Engineer: The target is a DUF4286 domain-containing protein from Bdellovibrio: MVTYIVQLAVRWETYPEYVEWLKNEHIAEVLALPGFIKAELCLRKGGAMEASSKDVKIIYTLKDEDAIKTYMSEYAMQMREKGLEKFSGQFSAQREVWLETINFTSK

The starting minibinder has 67 residues: SAELYREAGRAIESARTPAEYRRVGELADRKARTPIGRSLLADYAEDDVTDPRVRRILYRVLARHSR

Predicted complex (target, then binder):
């Protein structure tokens, strides 16, 4: 499985609307794409990457490397444009793809 | 449009030959004409592209449009 992380710094003023848009519209649209398995929306308790912003993280799980390649080639620009059109200048994003994860759990 | 975004995404992800790298530059240059297009290309170059030649092409295009 592949992990795709979107790390966001969202301006304070916009944060409530941005999070509602993620919950009610955007994450569902991304999950409907080929090879997406699940999403985890993480809201940071304290600290911030940027002044005057709040942090949000979305962790997507995808089936395999071909799924993330398809996302990048066919859908990513289109999906990212939607956020830029609605919230231009109000957030920044960093994105990471992790091709392999090893999980450790306690009893 | 959605089709134009797919063309750029495919070119960026699949480029291998000199002609294909030139096509990446051409498609990126068209995208860089708008602020949204520049933001999309910058995100790709920073975070998503693994081929250093593609990354260099994208940054060169972005620099050209930052004037």
């Amino acid at each position: 499985m592949v992990t795709y992380i979107v790390q966001l710094a969202v301006r304070w003023e916009t944060y409530p609307e941005y999070v509602e848009w993620l919950k009610n519209e955007h994450i569902a649209e991304v999950l409907a794409l080929p090879g997406f398995i699940k999403a985890e929306l993480c809201l940071r308790k304290g600290g911030a990457m940027e002044a005057s912003s709040k942090d949000v993280k979305i962790i997507y799980t995808l089936k395999d490397e071909d799924a993330i390649k398809t996302y990048m080639s066919e859908y990513a620009m289109q999906m990212r444009e939607k956020g830029l059109e609605k919230f231009s200048g109000q957030f920044s994003a960093q994105r990471e793809v992790w091709l392999e994860t090893i999980n450790f759990t306690s009893k | 449009s959605a089709e134009l975004y797919r063309e750029a995404g495919r070119a960026i992800e699949s480029a291998r030959t000199p002609a294909e790298y030139r096509r990446v530059g051409e498609l990126a240059d068209r995208k860089a004409r708008t602020p949204i297009g520049r933001s999309l290309l910058a995100d790709y170059a920073e975070d998503d592209v693994t081929d250093p030649r593609v990354r260099r092409i994208l940054y060169r295009v972005l620099a050209r449009h930052s004037r």

Where does it sit?

Analyst: All structures and binding effects here are computed predictions, not measurements. Binder helices 1 and 3 cover the target's helical stretch from Met72 to Glu85, where hydrophobic Met77 and Leu84 lie among charged residues. A binder loop reaches the target strand carrying Gln94 and Arg95.

Engineer: What happens with L40Y and Y44F in helix 3?

Analyst: The mutant ranks far worse than the start. Binder Leu40 nestles among target Met77, Arg80, Glu81 and Leu84, while binder Tyr44 hydrogen-bonds to the target's Met72 backbone. Added bulk or the missing hydroxyl could be responsible, but the mutant cannot be placed reliably.

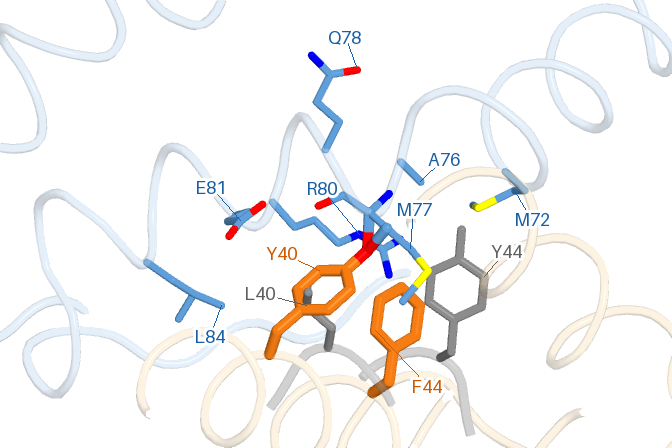
L40Y and Y44F, with old side chains gray, new ones orange, and target residues including Met72, Met77 and Leu84 blue. The close-ups each come from a single predicted structure, whose polar contacts are dashed; the description keeps to bonds found in a majority of the models.

Engineer: And E13L in helix 1, with S39Q in helix 3?

Analyst: This ranks better and becomes the best design so far. Binder position 13 still touches target Met72 and Ser73, and position 39 still touches target Leu84. Leucine may suit the methionine better than a charged glutamate does, though neither mutation is isolated.

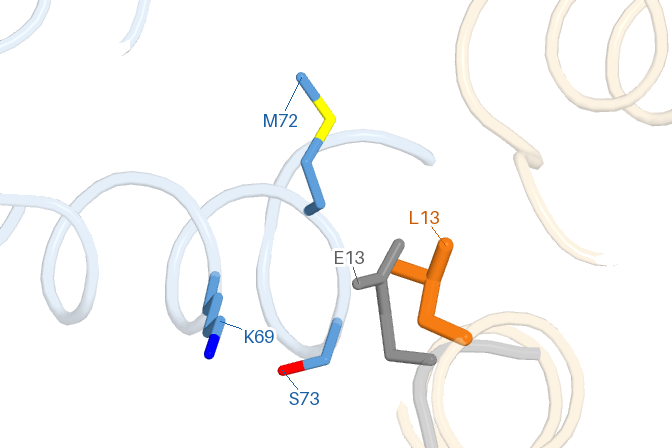
E13L beside target Lys69, Met72 and Ser73.

Engineer: What about adding I36V and L40Y?

Analyst: Predicted binding is far weaker. Binder Ile36 normally meets target Leu84 and Glu85, but this mutant has no dependable placement. Since both such mutants share L40Y, crowding by tyrosine is the likelier cause.

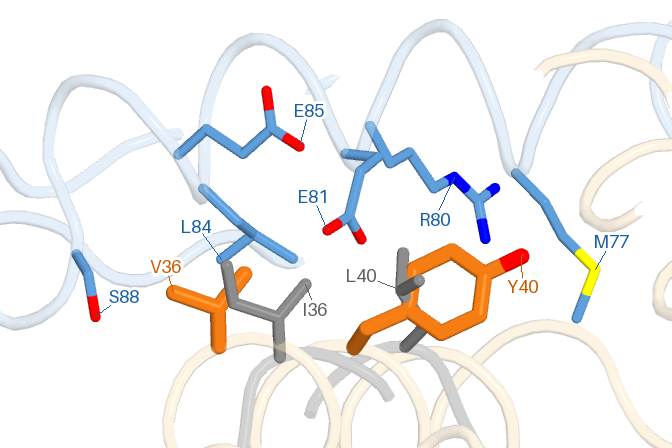
I36V and L40Y near target Met77, Leu84 and Glu85.

Engineer: How does R22A fare?

Analyst: It ranks about the same and is not kept. Neither side chain at this helix 2 position makes lasting contact with the target.

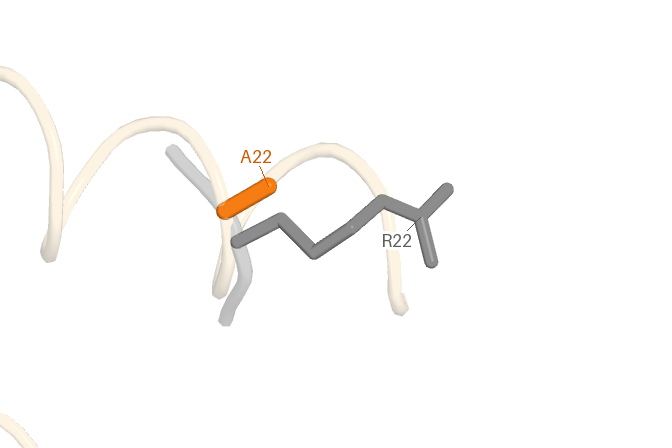
R22A, with no target residue near enough to draw.

Engineer: And R10H with I36L?

Analyst: That pair ranks far worse. In binder helix 1, His10 contacts target Ser73 but gives up arginine's salt bridge to target Glu74. Binder Leu36 keeps isoleucine's partners and adds target Glu81. The lost charge pair is a plausible cause, though leucine's shape may contribute.

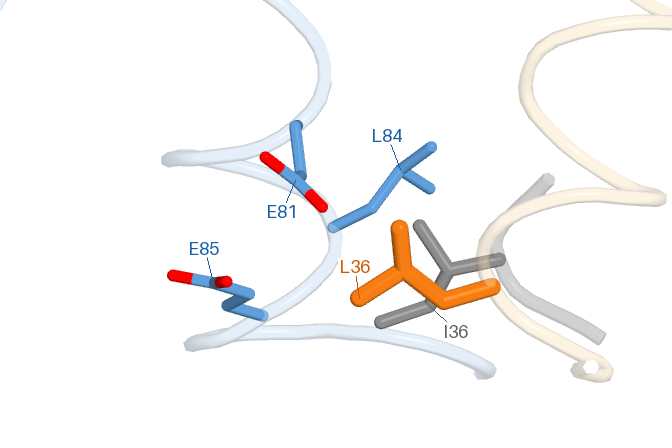
I36L beside target Glu81, Leu84 and Glu85.

Engineer: What does Y5R do in helix 1?

Analyst: Predicted binding is essentially unchanged, so tyrosine stays. Arginine still lies against target Met77 and Gln78, and replaces a hydrogen bond to target Glu81 with a salt bridge, apparently an even trade.

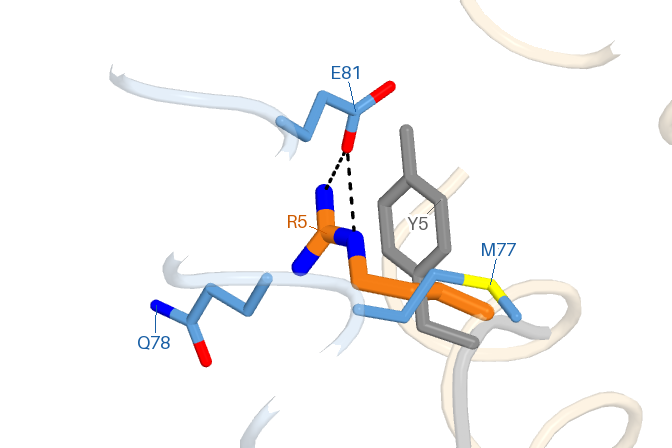
Y5R beside target Met77, Gln78 and Glu81.

Engineer: How about R10T with Q39M?

Analyst: The mutant is predicted to bind more weakly. Binder Met39 keeps the contact with target Leu84. Binder Thr10 gains a backbone hydrogen bond to target Ser73 but loses target Glu74, again suggesting that the salt bridge matters.

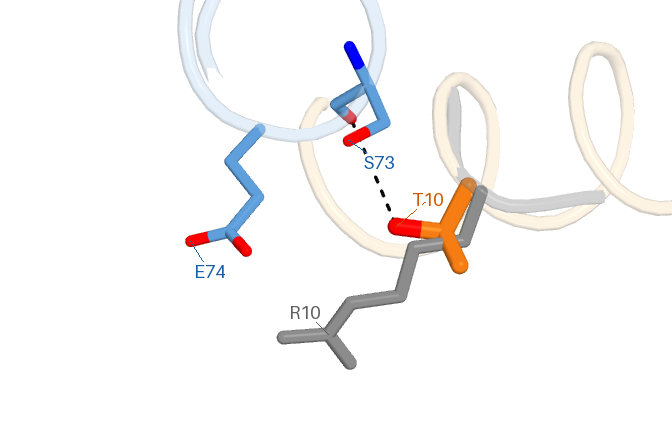
R10T beside target Ser73 and Glu74.

Engineer: And A32V with Q39E?

Analyst: It ranks worse, and the contacts do not show why. Binder position 32, in helix 2, has no consistent target partner either way, and Glu39 still touches target Leu84. Negative charge may be unwelcome near the target's Glu81 and Glu85.

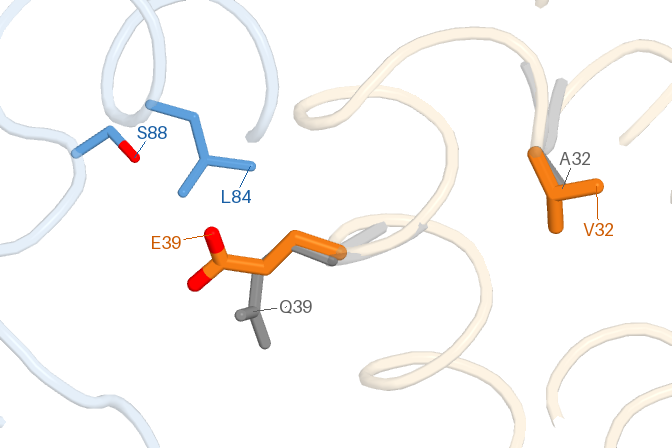
Q39E and A32V, with target Leu84 and Ser88.

Engineer: What comes of L13D with D47E?

Analyst: Far weaker binding is predicted, with no trustworthy arrangement of the complex. Beforehand, binder Leu13 touches target Met72 and Ser73, and binder Asp47, in the loop, hydrogen-bonds to the target's Arg95 backbone. Either mutation could disturb its site.

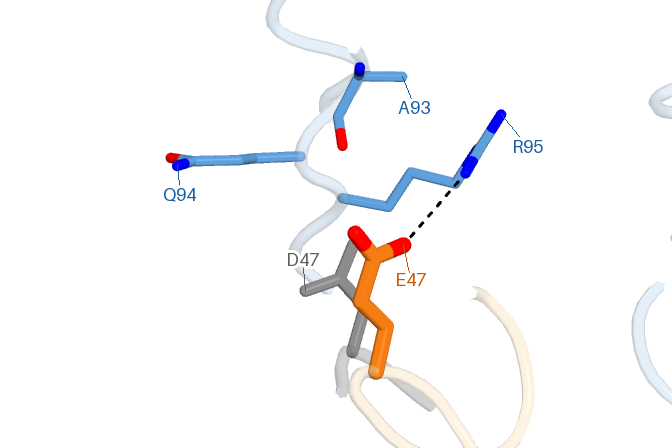
D47E beside target Ala93, Gln94 and Arg95.

Engineer: And I36V with D48W?

Analyst: This ranks level with the best design so far and is not kept. Binder Val36 retains isoleucine's partners. In the loop, Trp48 adds contacts with target Tyr4, Tyr71 and Ala76 but loses the salt bridge to target Arg80. Binder Asp47 picks up that bridge while losing its hydrogen bond to the target backbone, so gains and losses may cancel.

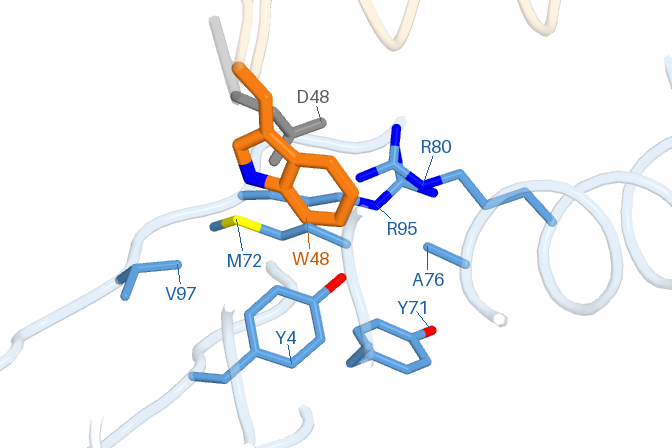
D48W among target Tyr4, Tyr71, Met72, Ala76 and Arg80.

Engineer: What about L40K?

Analyst: It ranks far worse, and no reliable docked position emerges. Lysine presumably puts a charge where leucine fits against target Met77 and Leu84. With the tyrosine mutants, this suggests a site needing a compact hydrophobic side chain.

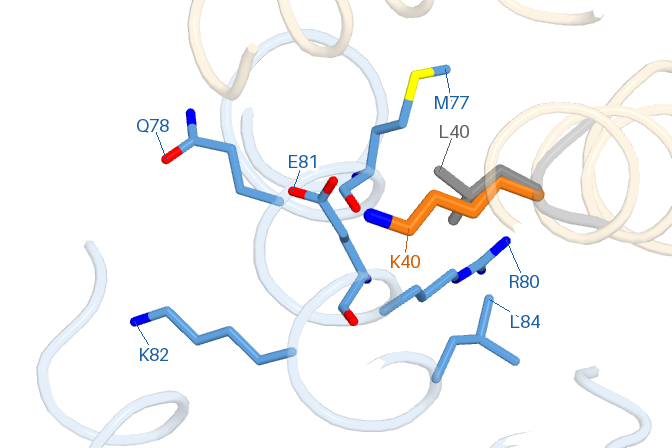
L40K overlaid on the earlier design's pose, near target Met77, Arg80, Glu81 and Leu84.

Engineer: How do Y5M and Y44I do together?

Analyst: The ranking hardly moves, and neither is kept. Binder Met5 retains tyrosine's packing without the hydrogen bond to target Glu81, which gains a salt bridge from binder Lys31. Binder Ile44 touches only target Met77, losing the hydrogen bonds to the target backbone. One change may offset another.

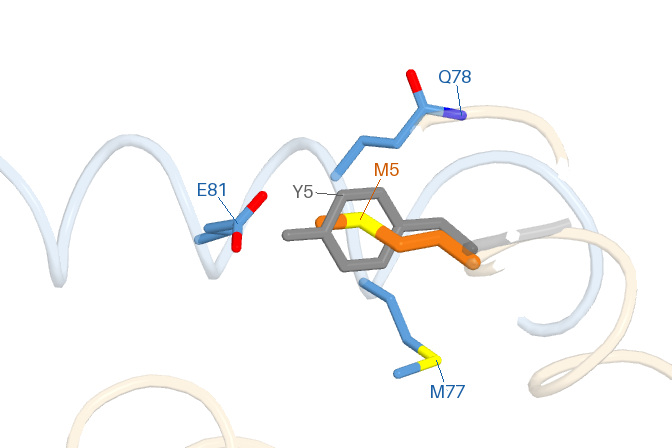
Y5M beside target Met77, Gln78 and Glu81.

Engineer: And L13M?

Analyst: It is predicted to bind more tightly, making it the best design so far. Binder Met13 touches the same target residues, Met72 and Ser73, while binder Arg10 regains a backbone hydrogen bond to that serine. The flexible methionine may let helix 1 settle more comfortably.

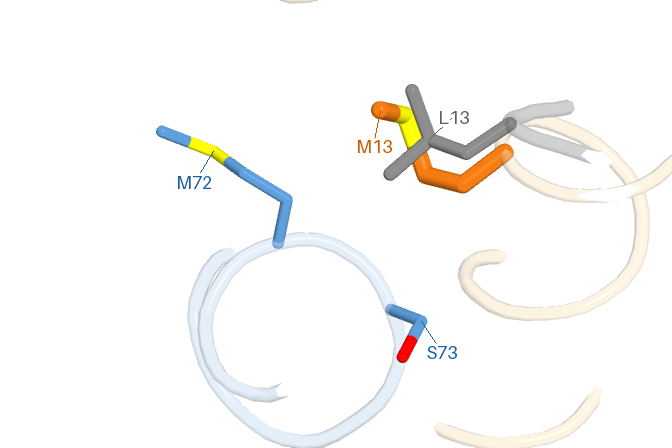
L13M beside target Met72 and Ser73.

Engineer: What does D48Q do?

Analyst: This mutant ranks far worse. Glutamine still touches target Met72 and Arg80 but cannot form the salt bridge. Binder Asp47 trades its hydrogen bond to the target backbone for salt bridges with target Arg80 and Arg95. A similar shift accompanies D48W, where extra packing may compensate.

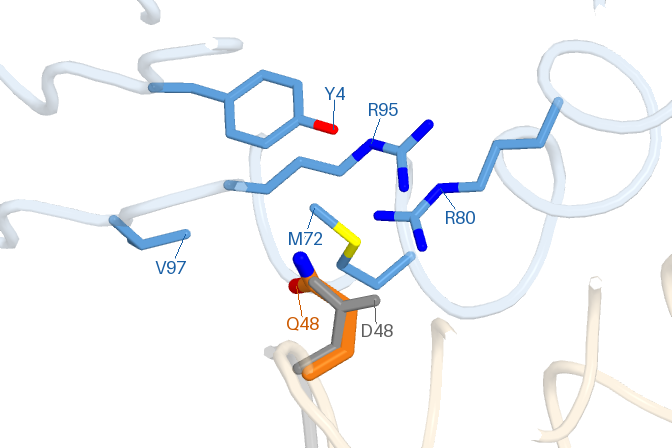
D48Q near target Met72, Arg80 and Arg95.

Engineer: And D43W with D48T?

Analyst: The pair ranks better, and both mutations carry forward. In binder helix 3, Trp43 exchanges a salt bridge to target Arg95 for broad packing against target Arg80, Leu84, Phe91, Ala93 and Arg95. Binder Thr48 still touches target Met72 and hydrogen-bonds to target Arg80. The large ring plausibly suits this partly hydrophobic patch, but the credit cannot be divided.

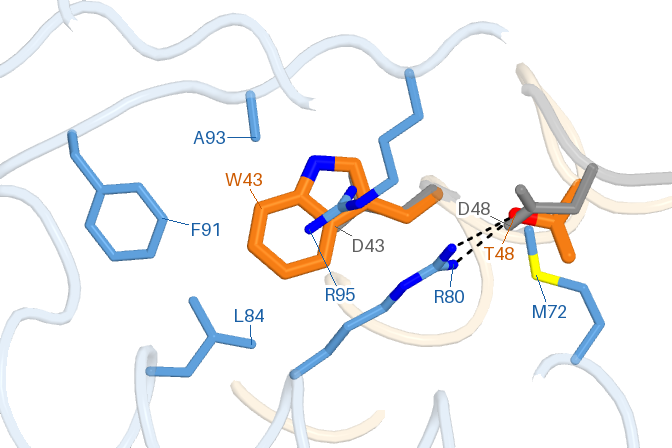
D43W and D48T with target Met72, Arg80, Leu84, Phe91, Ala93 and Arg95.

Engineer: What about D47E alone?

Analyst: Predicted binding is weaker. Glutamate keeps the hydrogen bond to the target's Arg95 backbone, adds a salt bridge to that residue and touches target Gln94, so the contacts do not explain the decline.

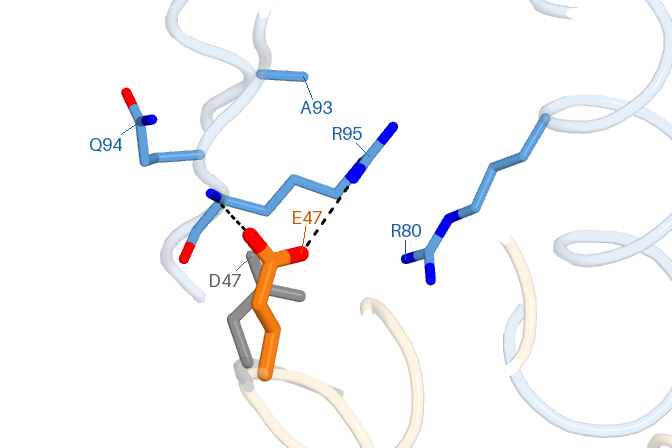
D47E near target Arg80, Gln94 and Arg95.

Engineer: And Y44V?

Analyst: It ranks far worse. Valine still touches target Met77 but loses tyrosine's hydrogen bonds to the target backbone at Met72 and Met77. Isoleucine loses them too, yet holds level alongside Y5M, so valine's smaller size or the different background may matter.

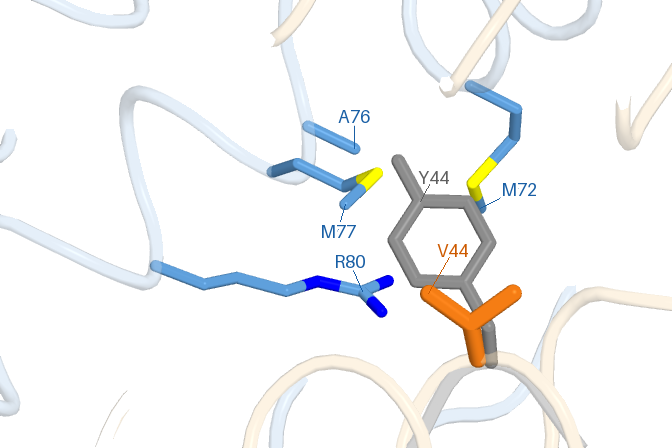
Y44V among target Met72, Ala76, Met77 and Arg80.

Engineer: Which design is best overall?

Analyst: The one carrying E13M, S39Q, D43W and D48T. It ranks far better than the start, with a confidently predicted interface: SAELYREAGRAIMSARTPAEYRRVGELADRKARTPIGRQLLAWYAEDTVTDPRVRRILYRVLARHSR

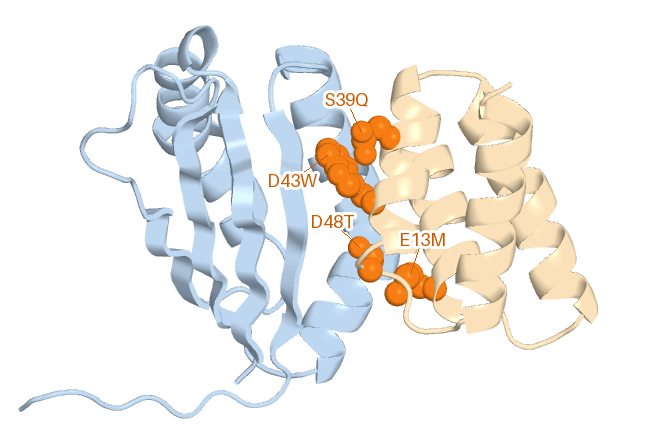
The final complex, with the target pale blue, the binder pale orange, and side chains differing from the start as orange spheres.

Engineer: What does this target want from a binder?

Analyst: The predictions favor a hydrophobic center, with binder Leu40 against target Met77 and Leu84, and binder Tyr44 supplying both packing and hydrogen bonds. In helix 1, they favor a positive Arg10 opposite target Glu74 and a flexible, nonpolar Met13 against target Met72. They also favor the binder's aromatic Trp43, reaching target Phe91, paired with a small polar Thr48 beside target Arg80, and a short Asp47 bonding to the target strand.

Binder position 5 appears tolerant, and position 22 matters little. The predictions argue against bulk or charge at binder position 40, valine at 44, glutamate at 47 and glutamine at 48. Less certainly, since those mutations come in pairs, they discourage replacing binder Arg10 or Gln39.